# Side-chain swaps in an antibody Fv against CcmA

The target is cell shape determination protein CcmA from Crocinitomicaceae.

Target sequence: MFKGGNGKAAGPANSPDRLNRIVEGTSIKGDVKTDSNFRLDGTLEGTLDSTGKLVIGTTGKIVGEIVCANADIEGEIQGNIKVDGLLMIKSTAKIVGNIVAGKIGIETGAKFEGNCNMSNAPVEVTNNFVKEVEAENEEELVY

Starting Fv, numbered sequentially along each chain: VH: EVQLQQSGAELVKPGASVKLSCTASGFKFSIYDMHWVKQRPEKGLEWIGRIDPRRGSIKYDPKFQDKATITADTSSNTAYLQLSSLTSEDTAVYYCAGQRFTSFNYWGQGTTLTVSS VL: DIQMTQSPASLSASVGETVTITCRASGNIWFSIAWYQQKQGKSPQLLVYNAKFLADGVPSRFSGSGSGTQYSLKINSLQPEDFGSYYCQHSNYGSATFGGGTKLEIK

This is the structural model for those sequences.
Amino acid sequence: MFKGGNGKAAGPANSPDRLNRIVEGTSIKGDVKTDSNFRLDGTLEGTLDSTGKLVIGTTGKIVGEIVCANADIEGEIQGNIKVDGLLMIKSTAKIVGNIVAGKIGIETGAKFEGNCNMSNAPVEVTNNFVKEVEAENEEELVY
Amino acid sequence: EVQLQQSGAELVKPGASVKLSCTASGFKFSIYDMHWVKQRPEKGLEWIGRIDPRRGSIKYDPKFQDKATITADTSSNTAYLQLSSLTSEDTAVYYCAGQRFTSFNYWGQGTTLTVSS
Amino acid sequence: DIQMTQSPASLSASVGETVTITCRASGNIWFSIAWYQQKQGKSPQLLVYNAKFLADGVPSRFSGSGSGTQYSLKINSLQPEDFGSYYCQHSNYGSATFGGGTKLEIK
């Protein structure tokens, strides 16, 4: 893995050997879509849609909207972020906007202004509650 | 490219139920939230609810909680809106819309539902 | 639980004029607002997302702005194809609320 750097990245899109990185000093206006791990140390104005893990480094900044599977944020976000799984907001992070995530970890020192909703739960084996419609006394179908 | 194709116009009697469909092509249905929106004649847009087909989670506007049932079938890229106990207040155009971020990027052409005796 | 108040409800303007439509949210929506155009008999179409970003294919004479609870859509140098209805919308992935709409008519 680390010894390589030699192009032996034949694995799945999210393998450690497949990394898209935007280095500090790069500015993108537009939409980015990727199916591999993605690290942003530059600036993006627009959208970022990743099926993998997103890392926004301490120099990274996004203004706009983000959807990803998991994320570690050390840099800055202005806008909206939806994370299917774990969102880690590291100590240097600054986020202004709306967050929806399955799980959130926040380190001391992180700054957040906005709304946060952790009701992004995974798919249930259904329905269960449906069956309950039979309820105890109320015959009420749930929710 | 990306298209949402809705089922055709419906004329139904009060008290009945109807099931409207919205079929997606040109995108992966399992990664977009699907929304339903009602528009009565000369009225604005009213959000009914949405389904996340990937997770199966559903949310409704409280006004529609006892009226509407939203489902999806990812194998056919189709979302459904079932409306029950129809009354004249349900006469409207119904849109489906697809959402990847916070806004509705893709809209179906609308299905006209007329509830008339 | 956010409510969106859109004004004006109707607006008459001539080709070449500049118009502004506003939306007030009942609480801070942190730029989570979209604007849609709906022409007679057609589906709504996205114009602006995240308060200021133009959707693909939208002419630059459209612009969105605002922060907190106050947001605006501005249309510079109106063209004949700009007449129709406009709606603001707040959504943050789980639910959505539309403003009451603005009907933009040719004077």
């Amino acid at each position: 893995m680390f010894k390589g750097g030699n192009g032996k990245a034949a694995g799945p899109a999210n393998s450690p050997d497949r990394l898209n990185r935007i280095v500090e000093g790069t500015s993108i206006k537009g939409d980015v879509k990727t199916d591999s791990n993605f690290r942003l140390d530059g600036t993006l104005e627009g959208t970022l849609d990743s099926t993998g893990k997103l890392v926004i480094g301490t120099t990274g900044k996004i203004v706009g909207e983000i959807v990803c599977a998991n994320a570690d944020i050390e840099g800055e976000i202005q806008g909206n972020i939806k994370v299917d799984g774990l969102l880690m907001i590291k100590s240097t992070a600054k986020i202004v906007g709306n967050i929806v995530a399955g799980k959130i970890g926040i380190e001391t020192g992180a700054k957040f202004e906005g709304n946060c909703n952790m009701s992004n739960a995974p798919v249930e084996v259904t329905n269960n509650f449906v069956k309950e419609v039979e309820a105890e006394n109320e015959e009420e179908l749930v929710y | 490219e990306v298209q949402l194709q809705q089922s055709g116009a419906e004329l139904v009697k009060p008290g009945a139920s109807v099931k409207l469909s919205c079929t997606a092509s040109g995108f992966k249905f399992s990664i977009y939230d699907m929304h339903w929106v009602k528009q009565r004649p000369e009225k604005g847009l009213e959000w009914i609810g949405r389904i996340d087909p990937r997770r199966g989670s559903i949310k409704y506007d409280p006004k529609f909680q006892d009226k509407a049932t939203i489902t999806a079938d990812t194998s056919s890229n189709t979302a459904y809106l079932q409306l029950s106990s129809l009354t004249s207040e349900d006469t409207a155009v119904y849109y489906c819309a697809g959402q990847r971020f916070t806004s509705f990027n893709y809209w179906g052409q609308g299905t006209t539902l007329t509830v008339s005796s | 639980d956010i409510q969106m108040t859109q004004s004006p409800a109707s607006l008459s303007a001539s080709v070449g004029e500049t118009v502004t439509i506003t939306c007030r949210a009942s609480g801070n929506i942190w730029f989570s607002i979209a604007w849609y155009q709906q022409k007679q008999g057609k589906s709504p179409q996205l114009l602006v997302y995240n308060a200021k970003f133009l959707a693909d294919g939208v002419p630059s004479r459209f612009s969105g702005s605002g922060s907190g609870t106050q947001y605006s859509l501005k249309i510079n140098s109106l063209q004949p194809e700009d007449f129709g209805s406009y709606y603001c919308q707040h959504s943050n992935y789980g639910s959505a609320t539309f403003g009451g709409g603005t009907k933009l008519e040719i004077k």

All structures and outcomes here are a structural model's predictions, plausible but untested by experiment.

1. The first candidate carries heavy-chain Phe101Val. In the starting design, the first parent, this CDR-H3 ring lies against target Thr47, Leu48, Glu65, Ile66 and Val67. Predicted affinity is far lower. Valine reaches only Glu65 and Val67, the pose shifts, and other packing is lost, including that of light-chain Tyr49 on target Thr47. A short, branched side chain probably cannot span these strands as the ring does.

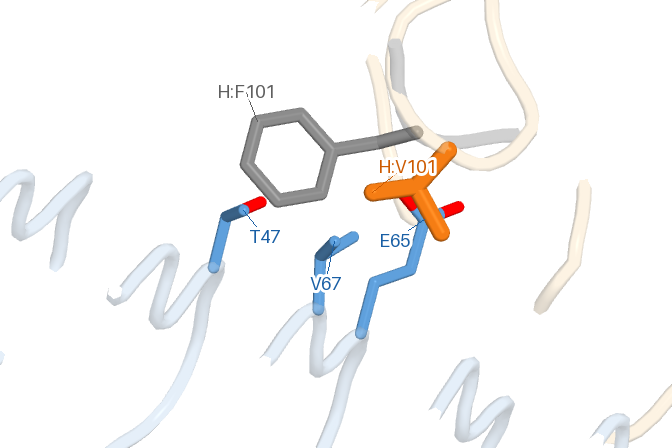
Heavy-chain Phe101Val near target Thr47, Glu65 and Val67, with the parent laid onto the new pose (old side chain gray, new orange, target residues blue). Throughout, dashed lines are the polar contacts of just the one model drawn; the discussion ignores those that don't recur across predictions.

2. Heavy-chain Arg55Lys changes a CDR-H2 residue that rests against target Asp84. The swap is predicted to be harmless but brings no gain, so the parent stays. Lysine only grazes target Asp84 and Asn120, and heavy-chain Arg100 slips off target Val67. The packing of Arg55 seems to contribute little.

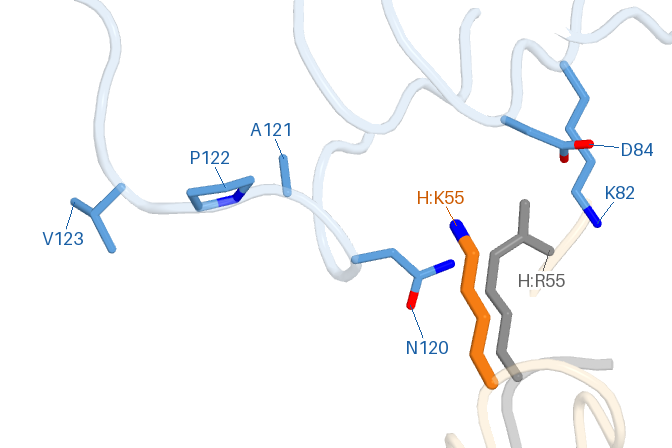
Heavy-chain Arg55Lys with target Lys82, Asp84 and Asn120.

3. Light-chain Phe53Leu replaces a CDR-L2 ring that covers target Glu45, Val63 and Gly64. By the model, this candidate is more likely to bind, and it becomes the parent. Leucine keeps only the Glu45 contact. Elsewhere, light-chain Phe31 settles against target Gln78, while heavy-chain Arg55 stops packing against target Asp84. The smaller side chain may let the light chain seat more comfortably, though the contacts do not clearly explain the gain.

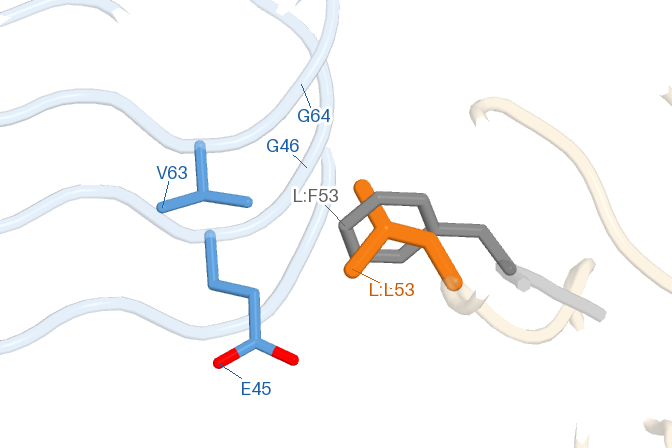
Light-chain Phe53Leu with target Glu45, Val63 and Gly64.

4. Heavy-chain Arg100Phe and Phe101Tyr come together in CDR-H3. Arg100 forms a salt bridge with target Asp49 and leans on Val67, while Phe101 covers target Thr47, Leu48 and Glu65 through Val67. The pair is predicted to be very harmful. Phe100 hardly reaches Asp49, Tyr101 loses Leu48 and Ile66, and the pose moves, with heavy-chain Arg55 gaining a hydrogen bond to the backbone of target Asn120. Both the lost charge pairing and the poorer ring fit could contribute.

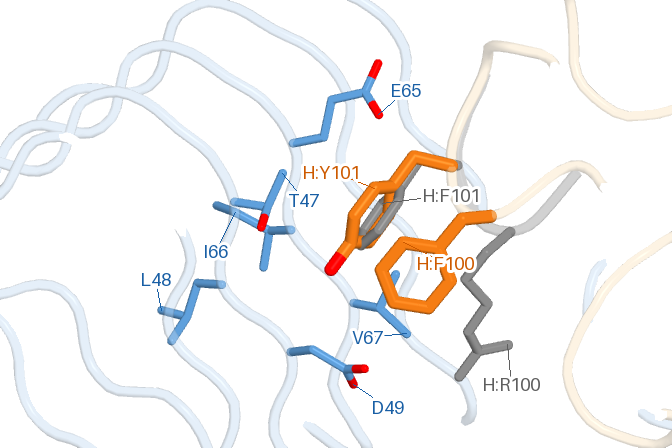
Heavy-chain Arg100Phe and Phe101Tyr with target Thr47 to Asp49 and Glu65 to Val67.

5. This candidate combines light-chain Tyr49Asp and Tyr93Asp. Framework Tyr49 touches target Thr47 and Glu65, and Tyr93 in CDR-L3 lies on target Lys82 and Val100. Binding is much less likely, by the model. No reliable pose emerges, so new contacts cannot be described. Plausibly, removing both rings costs packing surface while adding negative charge against an already acidic face.

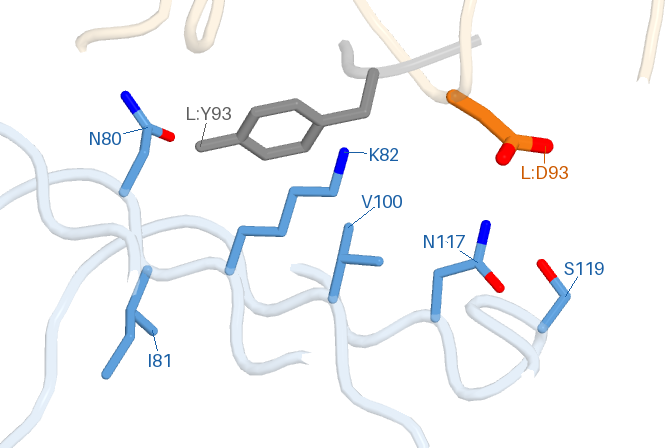
Light-chain Tyr93Asp, laid onto the parent's pose, with target Asn80, Lys82 and Val100.

6. Heavy-chain Phe101Tyr is paired with light-chain Trp30Gln. Phe101 sits on the target patch around Leu48 and Ile66, and Trp30 in CDR-L1 spreads over target Val96, Gly97, Glu113 and Gly114. The candidate has lower predicted affinity than the parent. Tyrosine again misses Leu48 and Ile66, glutamine gives up Val96, and a salt bridge between heavy-chain Arg55 and target Asp84 disappears. Each swap sheds hydrophobic contact, so either may be responsible.

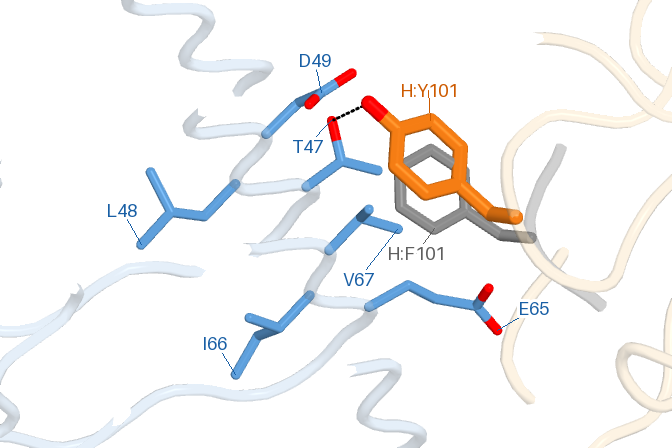
Heavy-chain Phe101Tyr with target Thr47, Leu48, Glu65, Ile66 and Val67.

7. Here heavy-chain Phe101Tyr comes with light-chain Phe31Gly. Phe101 covers the same strand patch, and Phe31 in CDR-L1 touches target Gln78. Together the swaps are predicted to be harmful. Glycine makes no lasting contact, tyrosine loses target Leu48 and Ile66, the pose shifts, and heavy-chain Arg55 again loses its bridge to target Asp84. The recurring pattern suggests that the added hydroxyl fits poorly, although Phe101Tyr has always had a partner swap.

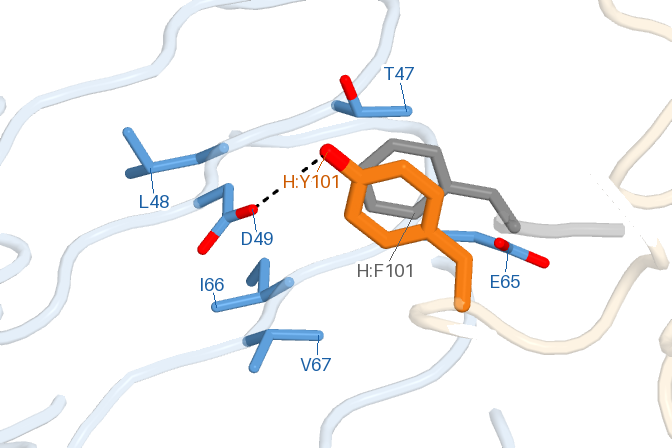
Heavy-chain Phe101Tyr beside target Thr47 to Asp49 and Glu65 to Val67.

8. Heavy-chain Arg54Thr replaces a CDR-H2 arginine that forms a salt bridge with target Asp84. Predicted affinity is about unchanged, and the swap is not kept. Threonine has no stable contact with the target. The bridge appears dispensable, perhaps because a charge pair on a loop gains little over contact with water.

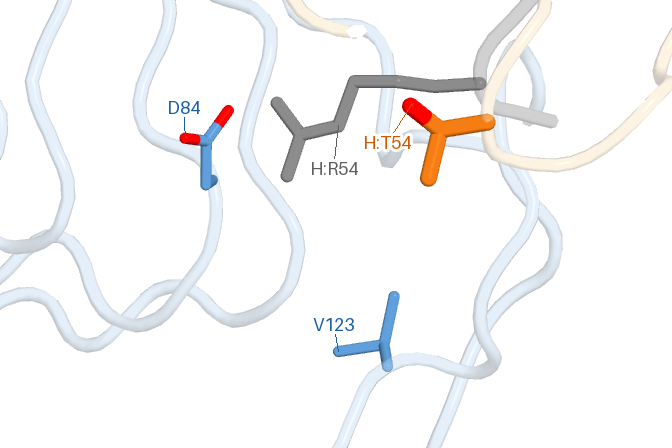
Heavy-chain Arg54Thr with target Asp84 and Val123.

9. Heavy-chain Pro53Val in CDR-H2 and Asn105Arg in CDR-H3 change residues that have no consistent contact with the target. The combination is predicted to be helpful, and both swaps join light-chain Leu53 in the new parent. Arg105 forms a salt bridge with target Glu65, Val53 stays clear of the target, and light-chain Tyr93 picks up target Asn80. The new charge pair is the likeliest explanation, but an effect of replacing proline on loop shape cannot be excluded.

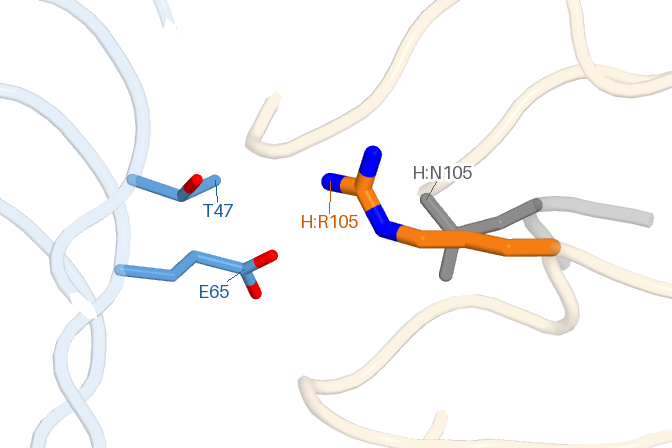
Heavy-chain Asn105Arg with target Thr47 and Glu65.

10. The swaps are heavy-chain Arg55Tyr and light-chain Trp30Tyr. In this parent Arg55 only brushes target Ser119 and Asn120, while Trp30 covers target Val96, Gly97, Glu113 and Gly114. By the model, the candidate is about as likely to bind as the parent, which stays. Tyr55 skims target Asp84 and Asn120, and Tyr30 keeps the tryptophan's contacts except Val96. A smaller flat ring seems adequate over the backbone that the glycines leave exposed.

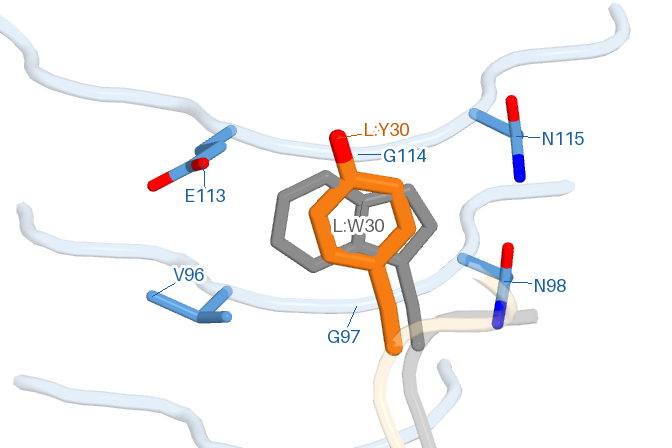
Light-chain Trp30Tyr with target Val96, Gly97, Glu113 and Gly114.

11. Heavy-chain Arg54Asp accompanies heavy-chain Arg100Ile. Arg54 pairs with target Asp84, and Arg100 pairs with target Asp49 while resting on Val67. Predicted affinity falls sharply. Asp54 has no steady partner, and Ile100 merely grazes target Glu65. Backbone hydrogen bonds also vanish between heavy-chain Thr102 and target Glu65, and between light-chain Ile29 and target Asn98. Since threonine is tolerated at position 54, losing Arg100 is the stronger suspect, though an aspartate near target Asp84 could add repulsion.

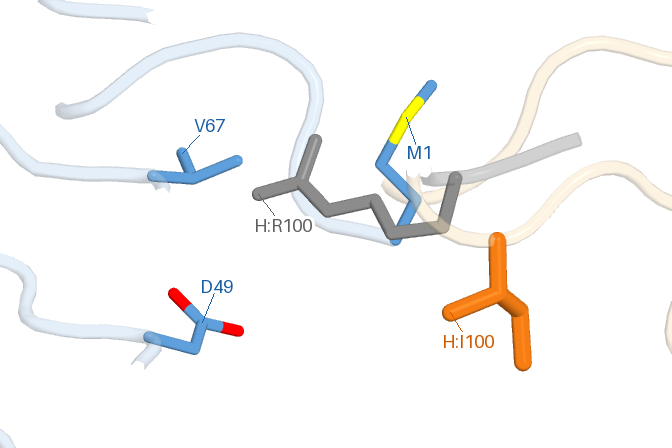
Heavy-chain Arg100Ile with target Asp49 and Val67.

12. This candidate has heavy-chain Ile58Gln and light-chain Ser32Arg. Ile58 in CDR-H2 makes no regular target contact, and Ser32 in CDR-L1 lightly touches target Asn80 and Asn98. The model finds it less likely to bind. Gln58 remains out of contact, while Arg32 presses on Asn98 and light-chain Leu53 gains target Val63. However, the backbone hydrogen bonds of heavy-chain Thr102 and light-chain Ile29 are lost again. The bulky arginine may hold the loops away from the target, but its effect is not isolated.

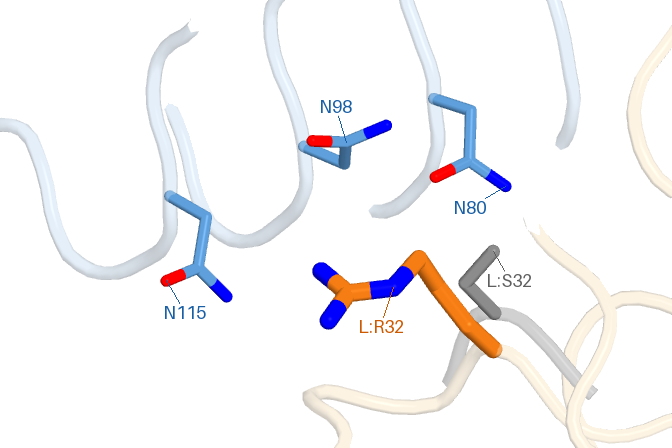
Light-chain Ser32Arg with target Asn80, Asn98 and Asn115.

13. Light-chain Tyr49Arg replaces the framework ring lying against target Thr47 and Glu65. The swap is predicted to be harmful. Arginine trades that packing for a salt bridge with target Asp31, and light-chain Asn50 comes into contact with Glu65. The new charge pair apparently does not repay the loss of the ring, even on this acidic surface.

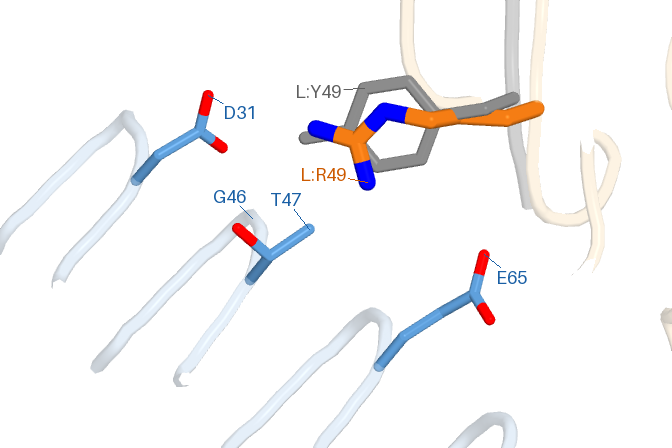
Light-chain Tyr49Arg with target Asp31, Thr47 and Glu65.

14. Light-chain Ser91Asn and Tyr93Phe both fall in CDR-L3. Ser91 has no persistent target contact, and Tyr93 lies over target Asn80, Lys82 and Val100. The swaps are predicted to be harmless, without benefit, and are not carried forward. Asn91 stays off the target, while Phe93 keeps the ring's contacts and adds target Ile81. This suggests that the ring matters more than its hydroxyl.

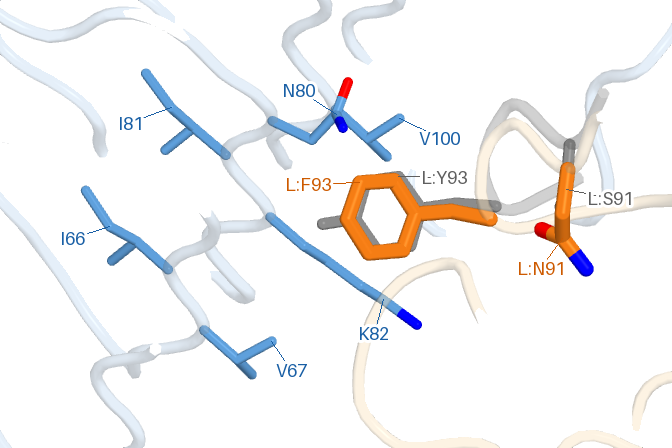
Light-chain Ser91Asn and Tyr93Phe with target Asn80, Ile81, Lys82 and Val100.

15. Heavy-chain Phe101Val is made on the current parent, where the ring still spans target Thr47, Leu48, Glu65, Ile66 and Val67. Predicted affinity is lower. Valine touches target Glu65, Val67 and Asn80 in a shifted pose, and heavy-chain Arg100 and Thr102 lose packing. New contacts include a salt bridge from heavy-chain Arg105 to target Asp31 and a hydrogen bond from light-chain Asn50 to the backbone of target Gln78. These may cushion the loss compared with candidate 1, but valine again looks too small.

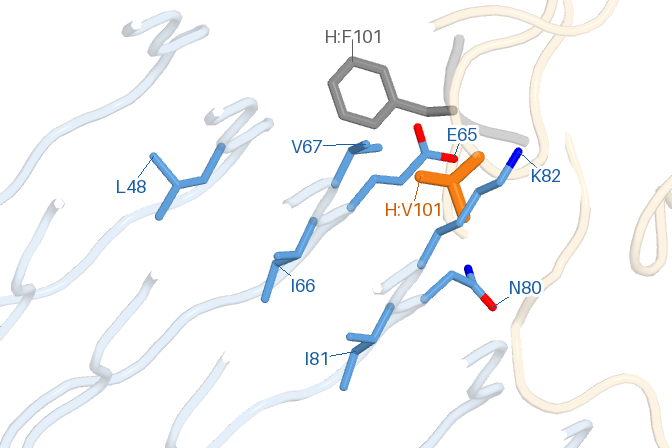
Heavy-chain Phe101Val with target Leu48, Glu65, Ile66, Val67 and Asn80.

The best design overall is candidate 9, carrying light-chain Phe53Leu and heavy-chain Pro53Val and Asn105Arg. Its predicted affinity is far higher than the starting design's, and its interface is modelled with confidence.

Final sequence: VH: EVQLQQSGAELVKPGASVKLSCTASGFKFSIYDMHWVKQRPEKGLEWIGRIDVRRGSIKYDPKFQDKATITADTSSNTAYLQLSSLTSEDTAVYYCAGQRFTSFRYWGQGTTLTVSS VL: DIQMTQSPASLSASVGETVTITCRASGNIWFSIAWYQQKQGKSPQLLVYNAKLLADGVPSRFSGSGSGTQYSLKINSLQPEDFGSYYCQHSNYGSATFGGGTKLEIK

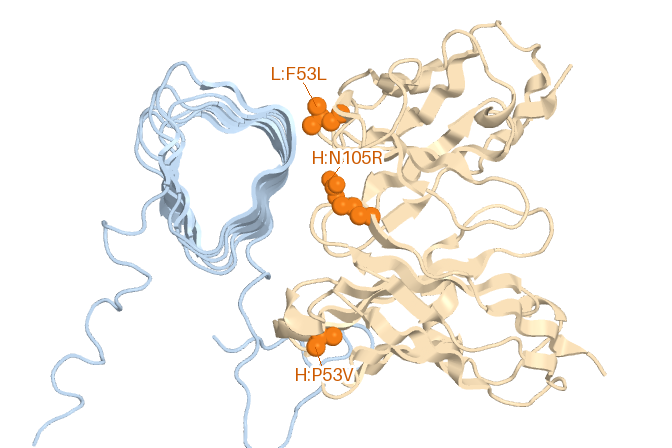
The whole final complex, with the target pale blue, the binder pale orange and the side chains that differ from the start as orange spheres.

Against CcmA, the predictions favor aromatic rings laid across the strands, flanked by well-placed positive charges. The clearest preference is phenylalanine at heavy-chain 101, reaching target Leu48 and Ile66. They also favor tyrosine at light-chain 49, tryptophan or tyrosine at light-chain 30, and tyrosine or phenylalanine at light-chain 93. At light-chain 53, leucine does better than phenylalanine.

Arginines at heavy-chain 100 and 105 suit target Asp49 and Glu65, though that evidence comes from paired swaps. Heavy-chain Asp33 bridges to target Lys82, and heavy-chain Thr102 and light-chain Ile29 supply hydrogen bonds, but none of these is varied. Heavy-chain 54 and 55 appear more forgiving.

The predictions argue against shrinking heavy-chain Phe101 or trading light-chain Tyr49 for a charged residue. More tentatively, they disfavor tyrosine at heavy-chain 101, a hydrophobic residue at heavy-chain 100, a bulky one at light-chain 32, and new aspartates facing this acidic surface.